User: The target is the tail assembly chaperone E/41/14-like protein from Enterobacterales.

Target sequence: MSEQNENIVILEEPIKRGDTLITQIEIIKPNAGHLRGIGLAALANADVDALTVILPRITVPNLTTQDCKSLHLPDLIAMAGKVIGFLSPKSEQ

Starting nanobody sequence: QVQLQESGGGLVQAGGSLRLSCAASAALSSFPITGWYRQAPGKERAAAAAAFGGGATLAADSVKGRFTISRDNAKNTVYLQMNSLKPEDTAVYYCAANSFRGGITTYWGQGTQVTVSS

All structures and binding outcomes here are predictions about the interface, unsupported by any experiment.

The first trial is G53P in the binder's CDR2, numbering each chain sequentially. What happens?

Reply: Gly53 forms a backbone-to-backbone hydrogen bond with target Asn45. With proline there, predicted affinity decreases sharply, and the binder has no reliable placement on the target. Proline lacks an amide hydrogen and restricts the backbone, either of which could upset this pairing. The starting design remains the running best.

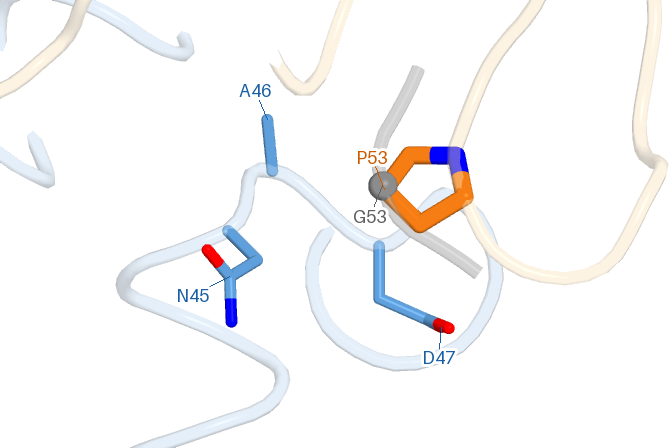
G53P is shown with the old residue in gray, the new side chain in orange, and target Asn45, Ala46 and Asp47 in blue. In every panel, a dashed line is a polar contact in that particular model; the discussion ignores those that don't recur across predictions.

User: What about G53S/T57L, both in CDR2?

Reply: Gly53 bonds to the backbone of target Asn45, while Thr57 has no consistent partner on the target. The pair is predicted to be harmful and is dropped. No trustworthy pose emerges. Serine may disturb the backbone pairing, but its effect cannot be separated from that of the leucine.

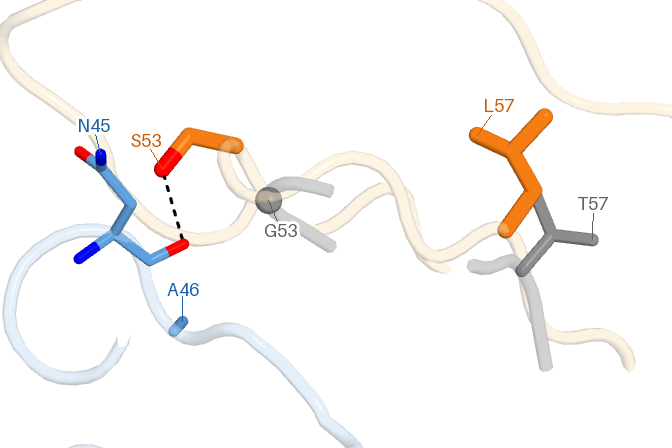
G53S/T57L is shown with target Asn45 and Ala46.

User: How does F100L in CDR3 fare?

Reply: Phe100 rests against target Ile84, and its backbone hydrogen-bonds to target Ser88. Predicted binding is about the same after the replacement, so the running best stands. Leu100 keeps the Ile84 contact and reaches target Ala44, without the bond to Ser88. This suggests that a hydrophobic side chain can serve here without being aromatic.

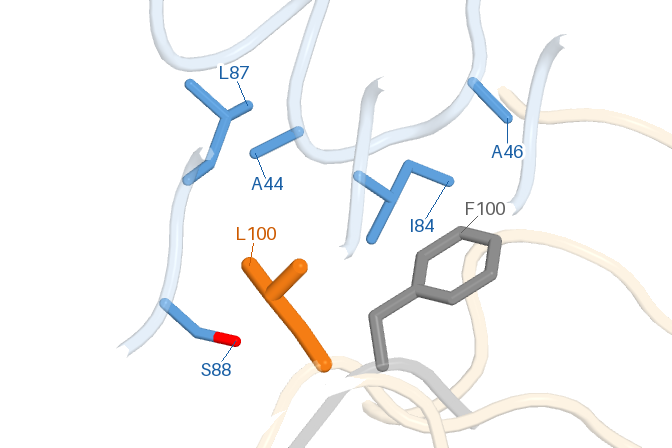
F100L appears alongside target Ala44, Ala46, Ile84, Leu87 and Ser88.

User: And A59I in CDR2?

Reply: Ala59 makes no lasting contact with the target. Isoleucine is computed to be unfavorable, so alanine stays. The variant's placement is uncertain, and the contacts do not explain why. A bulkier, branched side chain might crowd the binder's own structure beside Leu58, which touches target Leu73.

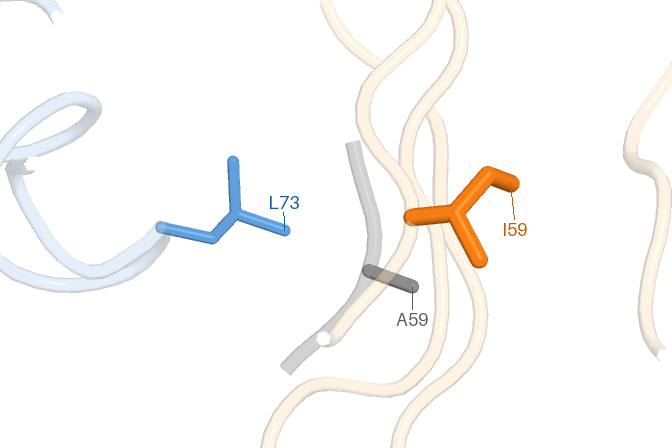
A59I is shown with target Leu73.

User: What does G54K do in the same loop?

Reply: Gly54 only grazes target Asp47. Predicted binding is much weaker with lysine, and the replacement is discarded. Although a salt bridge to Asp47 looks plausible on paper, no dependable complex is predicted. The loop may need glycine's small size or backbone freedom more than it needs a complementary charge.

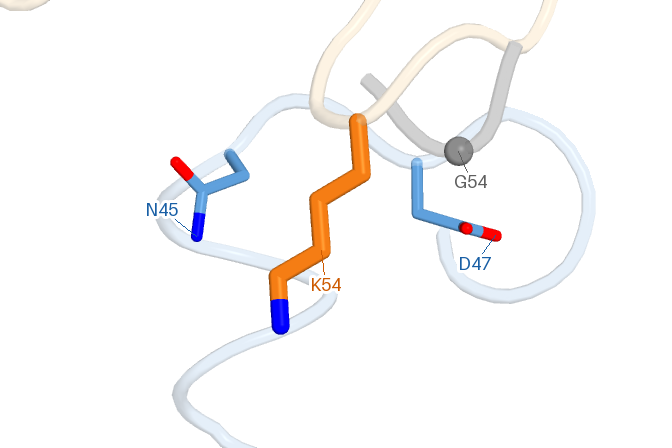
G54K is drawn with target Asn45 and Asp47.

User: What comes of G53A?

Reply: This adds just a methyl group to the residue that pairs with the backbone of target Asn45. Predicted affinity decreases greatly, and Gly53 stays. The binder has no well-defined pose. Alanine retains the amide hydrogen that proline lacks, so the likelier problem is a lack of room, or a backbone conformation that only glycine adopts easily.

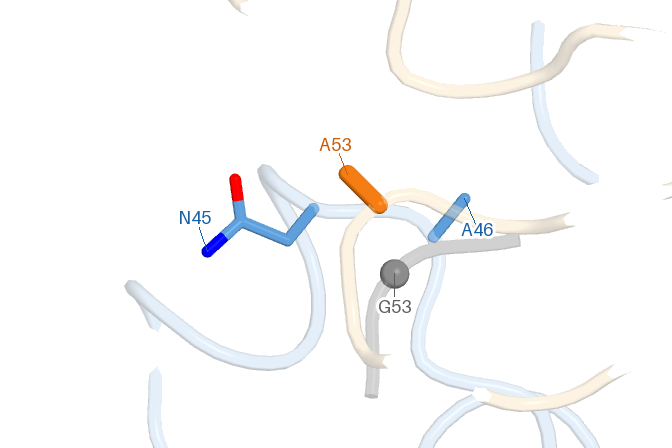
G53A appears with target Asn45 and Ala46.

User: And G53F?

Reply: An aromatic residue now takes the place of the glycine bonded to target Asn45. It is predicted to be very harmful and is not kept. There is no credible pose from which to read new contacts. The ring presumably meets the same constraint on space or backbone shape as the methyl group.

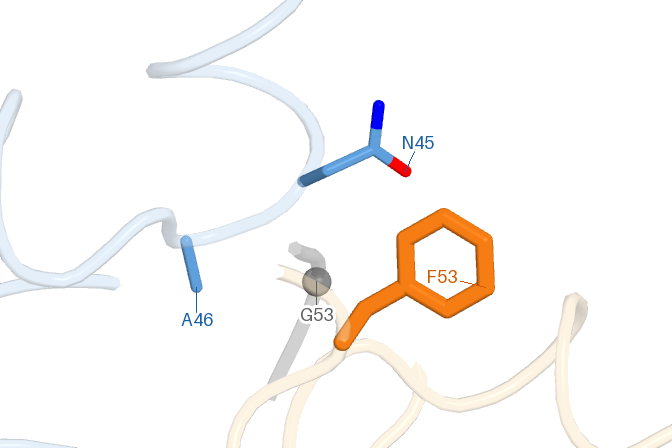
G53F is shown with target Asn45 and Ala46.

User: How does I33Y in CDR1 turn out?

Reply: Ile33 sits against target Ala46. Tyrosine is computed to be strongly unfavorable, leaving the running best unchanged. The variant cannot be placed with confidence. Its long ring and polar hydroxyl may fit poorly in a nonpolar space that accommodates isoleucine.

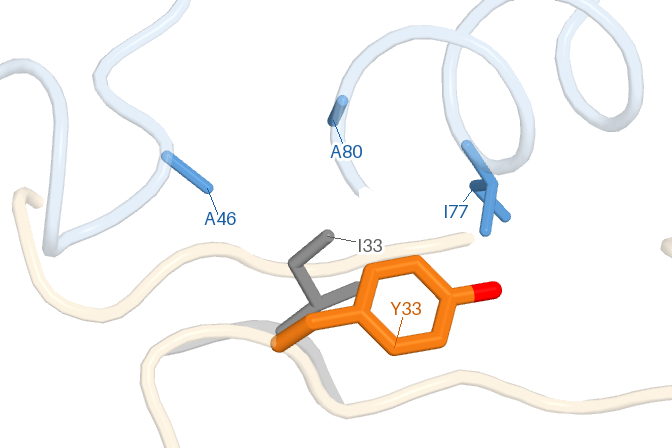
I33Y is laid onto the earlier design's pose, with target Ala46, Ile77 and Ala80.

User: What about T106V in CDR3?

Reply: Thr106 has no regular contact with the target. Predicted affinity increases, and T106V joins the running best. Val106 does not engage the target either, so its contacts offer no explanation. Exchanging a hydroxyl for a methyl preserves the branched shape and might help support the base of CDR3.

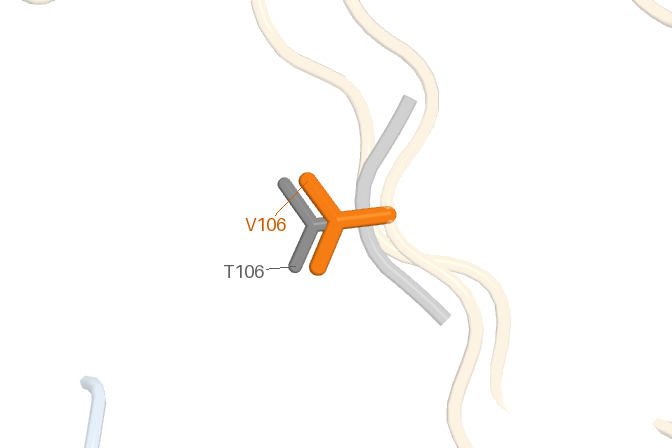
T106V is shown with no target residue near enough to draw.

User: On that background, what does P32D/G53Q do?

Reply: Pro32 in CDR1 lies against target Asn45, and Gly53 now pairs with the backbones of target Asn45 and Ala46. Predicted binding is far weaker, and neither replacement is retained. No reliable arrangement is found. Losing glycine could be enough, given the earlier trials, so this says little about aspartate at position 32.

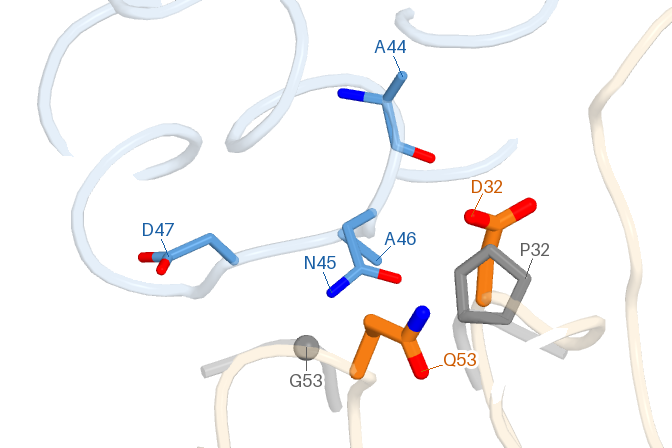
P32D/G53Q is laid onto the earlier design's pose, with target Ala44, Asn45, Ala46 and Asp47.

User: What is the result of N98L in CDR3?

Reply: Asn98 lacks a steady partner on the target. The replacement is predicted to be helpful and is carried forward with T106V. Leu98 brushes target Ile77, and the binder's Ile33 now also settles against that residue. Replacing a polar amide with leucine probably rounds out a hydrophobic cluster around Ile77, even though the direct contact is light.

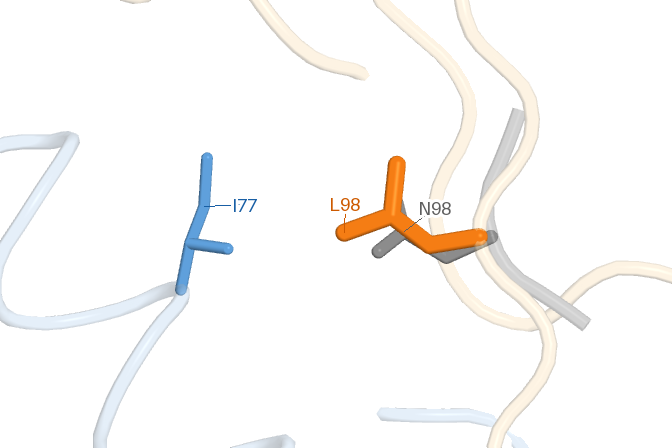
N98L is drawn with target Ile77.

User: And L28I in CDR1?

Reply: Leu28 makes no persistent target contact. Isoleucine is predicted to be harmless but brings no gain, so the running best keeps leucine. Ile28 also stays off the target, which probably explains why this conservative replacement matters so little.

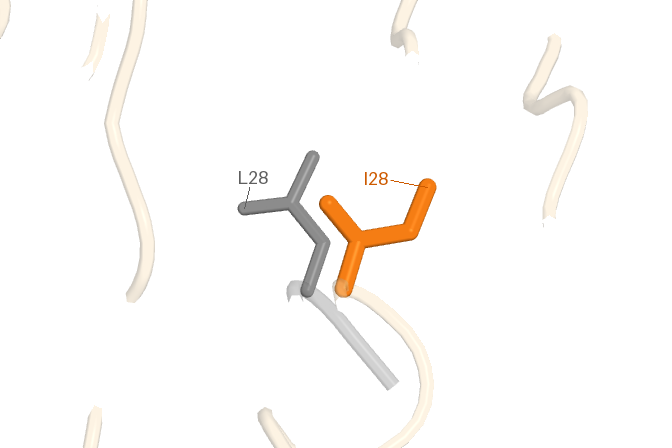
L28I is shown with no target residue close enough to include.

User: How does R101L/I104T in CDR3 fare?

Reply: Arg101 lightly touches target Ser88, and Ile104 lies against target Gly81. Together the replacements are computed to be favorable, and both enter the running best. Leu101 still only skims Ser88, while Thr104 has no stable target contact. The contacts therefore do not account for the gain. The loop may adopt a more suitable shape, but neither replacement can be credited alone.

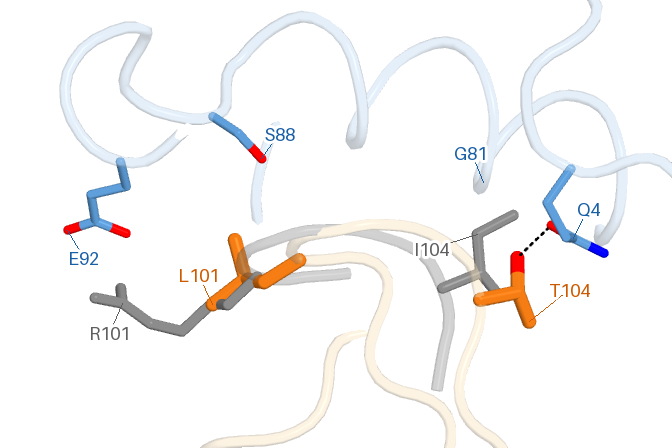
R101L/I104T appears with target Gln4, Gly81, Ser88 and Glu92.

User: What happens with P32R?

Reply: In the running best, Pro32 nestles against target Asn45 and Ile84. Predicted affinity decreases steeply, so proline stays. Arg32 still touches Asn45 and hydrogen-bonds to the backbone of target Ala44, and binder Ala50 gains contact with target Leu73. Position 32 loses Ile84, however. The new contacts apparently cannot make up for proline's compact nonpolar fit or its stiffening of CDR1.

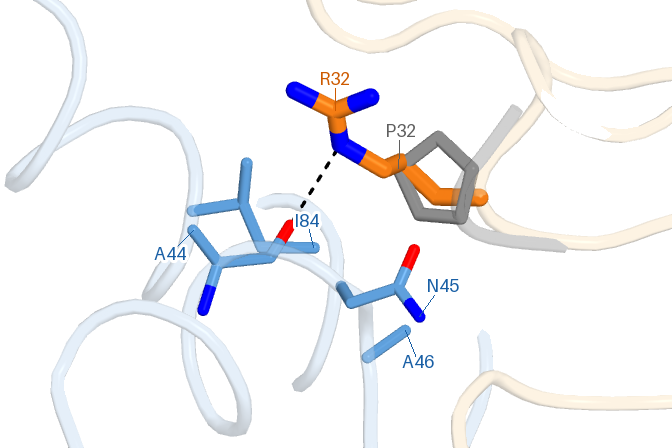
P32R is shown with target Ala44, Asn45, Ala46 and Ile84.

User: What about G53S/T104V?

Reply: Gly53 bonds to the backbones of target Asn45 and Ala46, whereas Thr104 has no settled target contact. The combination is predicted to be severely harmful and is set aside. Its pose is unresolved. Serine is the likelier cause, since every variant lacking Gly53 fares worse, although valine's part is not isolated.

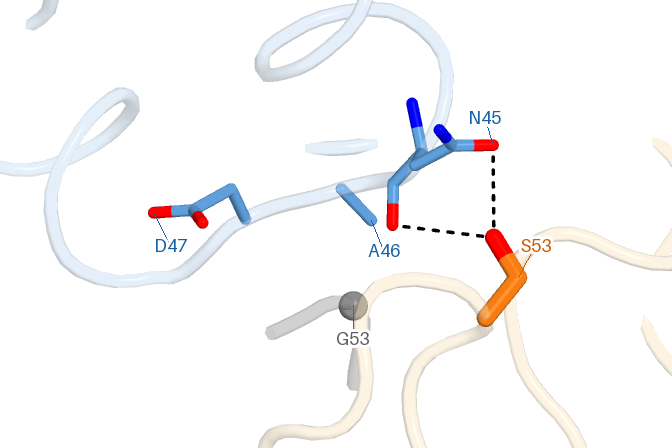
The G53S replacement is drawn with target Asn45, Ala46 and Asp47.

User: How does L58W in CDR2 do?

Reply: Leu58 leans on Leu73, in a target helix. With tryptophan, predicted binding is much weaker, and leucine is retained. No convincing pose remains. The large, rigid indole may be too bulky to lie beside Leu73 without displacing the rest of the interface.

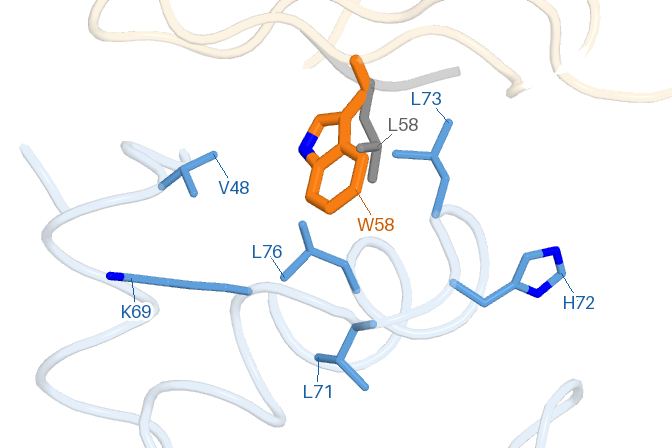
L58W appears with target Val48, Lys69, Leu71, His72, Leu73 and Leu76.

User: And L58Q?

Reply: This puts a polar amide where leucine meets target Leu73. Predicted affinity is essentially unchanged, and the running best keeps Leu58. Gln58 maintains the Leu73 contact and adds a hydrogen bond to the backbone of target Leu71. A slim, neutral side chain seems sufficient, with the new bond perhaps offsetting the cost of partly burying an amide.

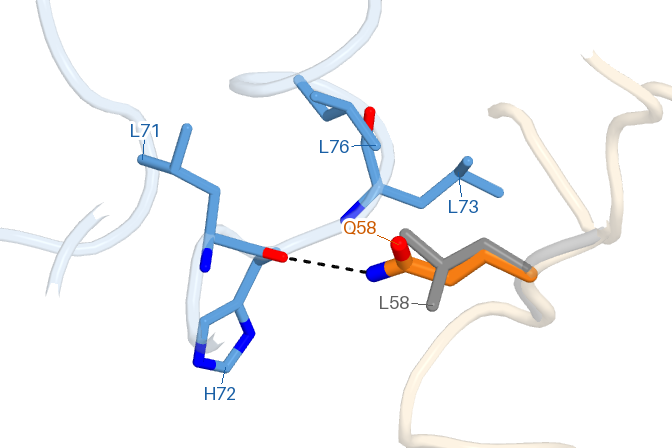
L58Q is shown with target Leu71, His72, Leu73 and Leu76.

User: What does I33T/L58E do?

Reply: Ile33 contacts target Ala46 and Ile77, and Leu58 contacts target Leu73. The pair is computed to be unfavorable and is not adopted. Thr33 merely grazes Ala46, and Glu58 only brushes target Leu73 and Leu76. Elsewhere, binder Phe100 reaches target Ala80, and the backbone of binder Gly102 bonds to target Ser88. Looser hydrophobic packing at both replaced positions probably outweighs these additions, though the share of each is unknown.

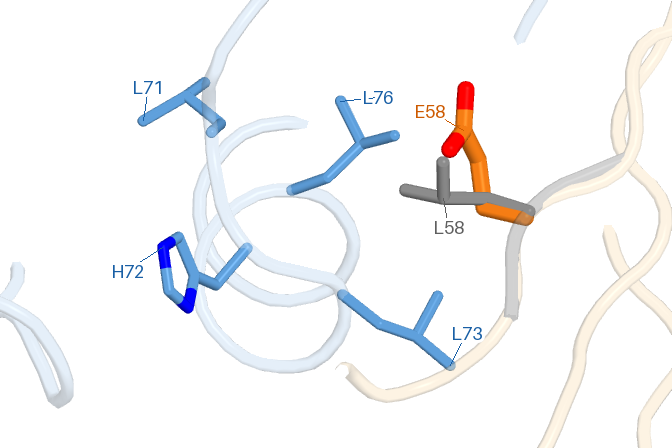
The L58E replacement is drawn with target Leu71, His72, Leu73 and Leu76.

User: Which design is best overall?

Reply: It carries N98L/R101L/I104T/T106V, all in CDR3. Its predicted binding is far stronger than that of the starting design, and its interface is modelled with confidence.

Final sequence: QVQLQESGGGLVQAGGSLRLSCAASAALSSFPITGWYRQAPGKERAAAAAAFGGGATLAADSVKGRFTISRDNAKNTVYLQMNSLKPEDTAVYYCAALSFLGGTTVYWGQGTQVTVSS

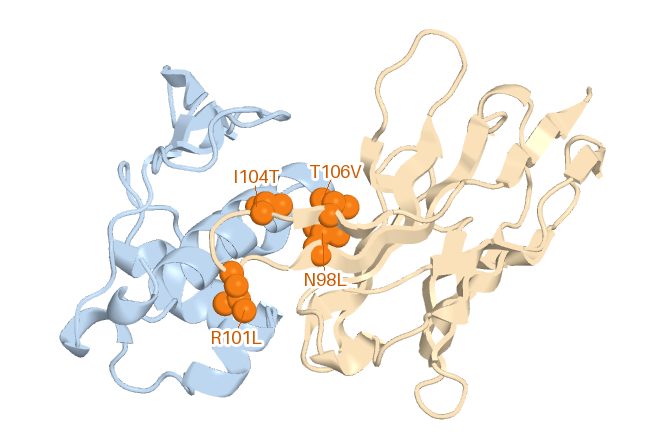
The whole final complex shows the target in pale blue and the binder in pale orange, with side chains that differ from the start as orange spheres.

User: What does this target want from a binder?

Reply: The predictions favor a closely fitted hydrophobic surface alongside backbone pairing. Binder Gly53 supplies the pairing, with target Asn45 and Ala46. Next to it, Phe52 covers target Ala46, Val48, Leu73, Leu76 and Ile77. Binder Ala47 and Ala56 meet target Leu73 and Val48 respectively, and framework Asp61 hydrogen-bonds to target His72. No trial varies Phe52, Ala47, Ala56 or Asp61, so their roles rest on contacts alone.

Among the tested positions, the predictions favor glycine at 53 and 54, proline at 32 against target Asn45 and Ile84, and isoleucine at 33 with leucine at 98 around target Ile77. Position 58 accepts leucine or glutamine against target Leu73, and position 100 accepts phenylalanine or leucine against target Ile84. Val106 and the Leu101/Thr104 pair are also favored, for reasons the contacts leave open.

They argue against replacing Gly53, against long, positively charged side chains at 32 and 54, and against extra bulk such as tyrosine at 33, tryptophan at 58 or isoleucine at 59. Threonine at 33 combined with glutamate at 58 is disfavored too. On this surface, preserving a snug fit appears to do more for predicted affinity than adding a hydrogen bond.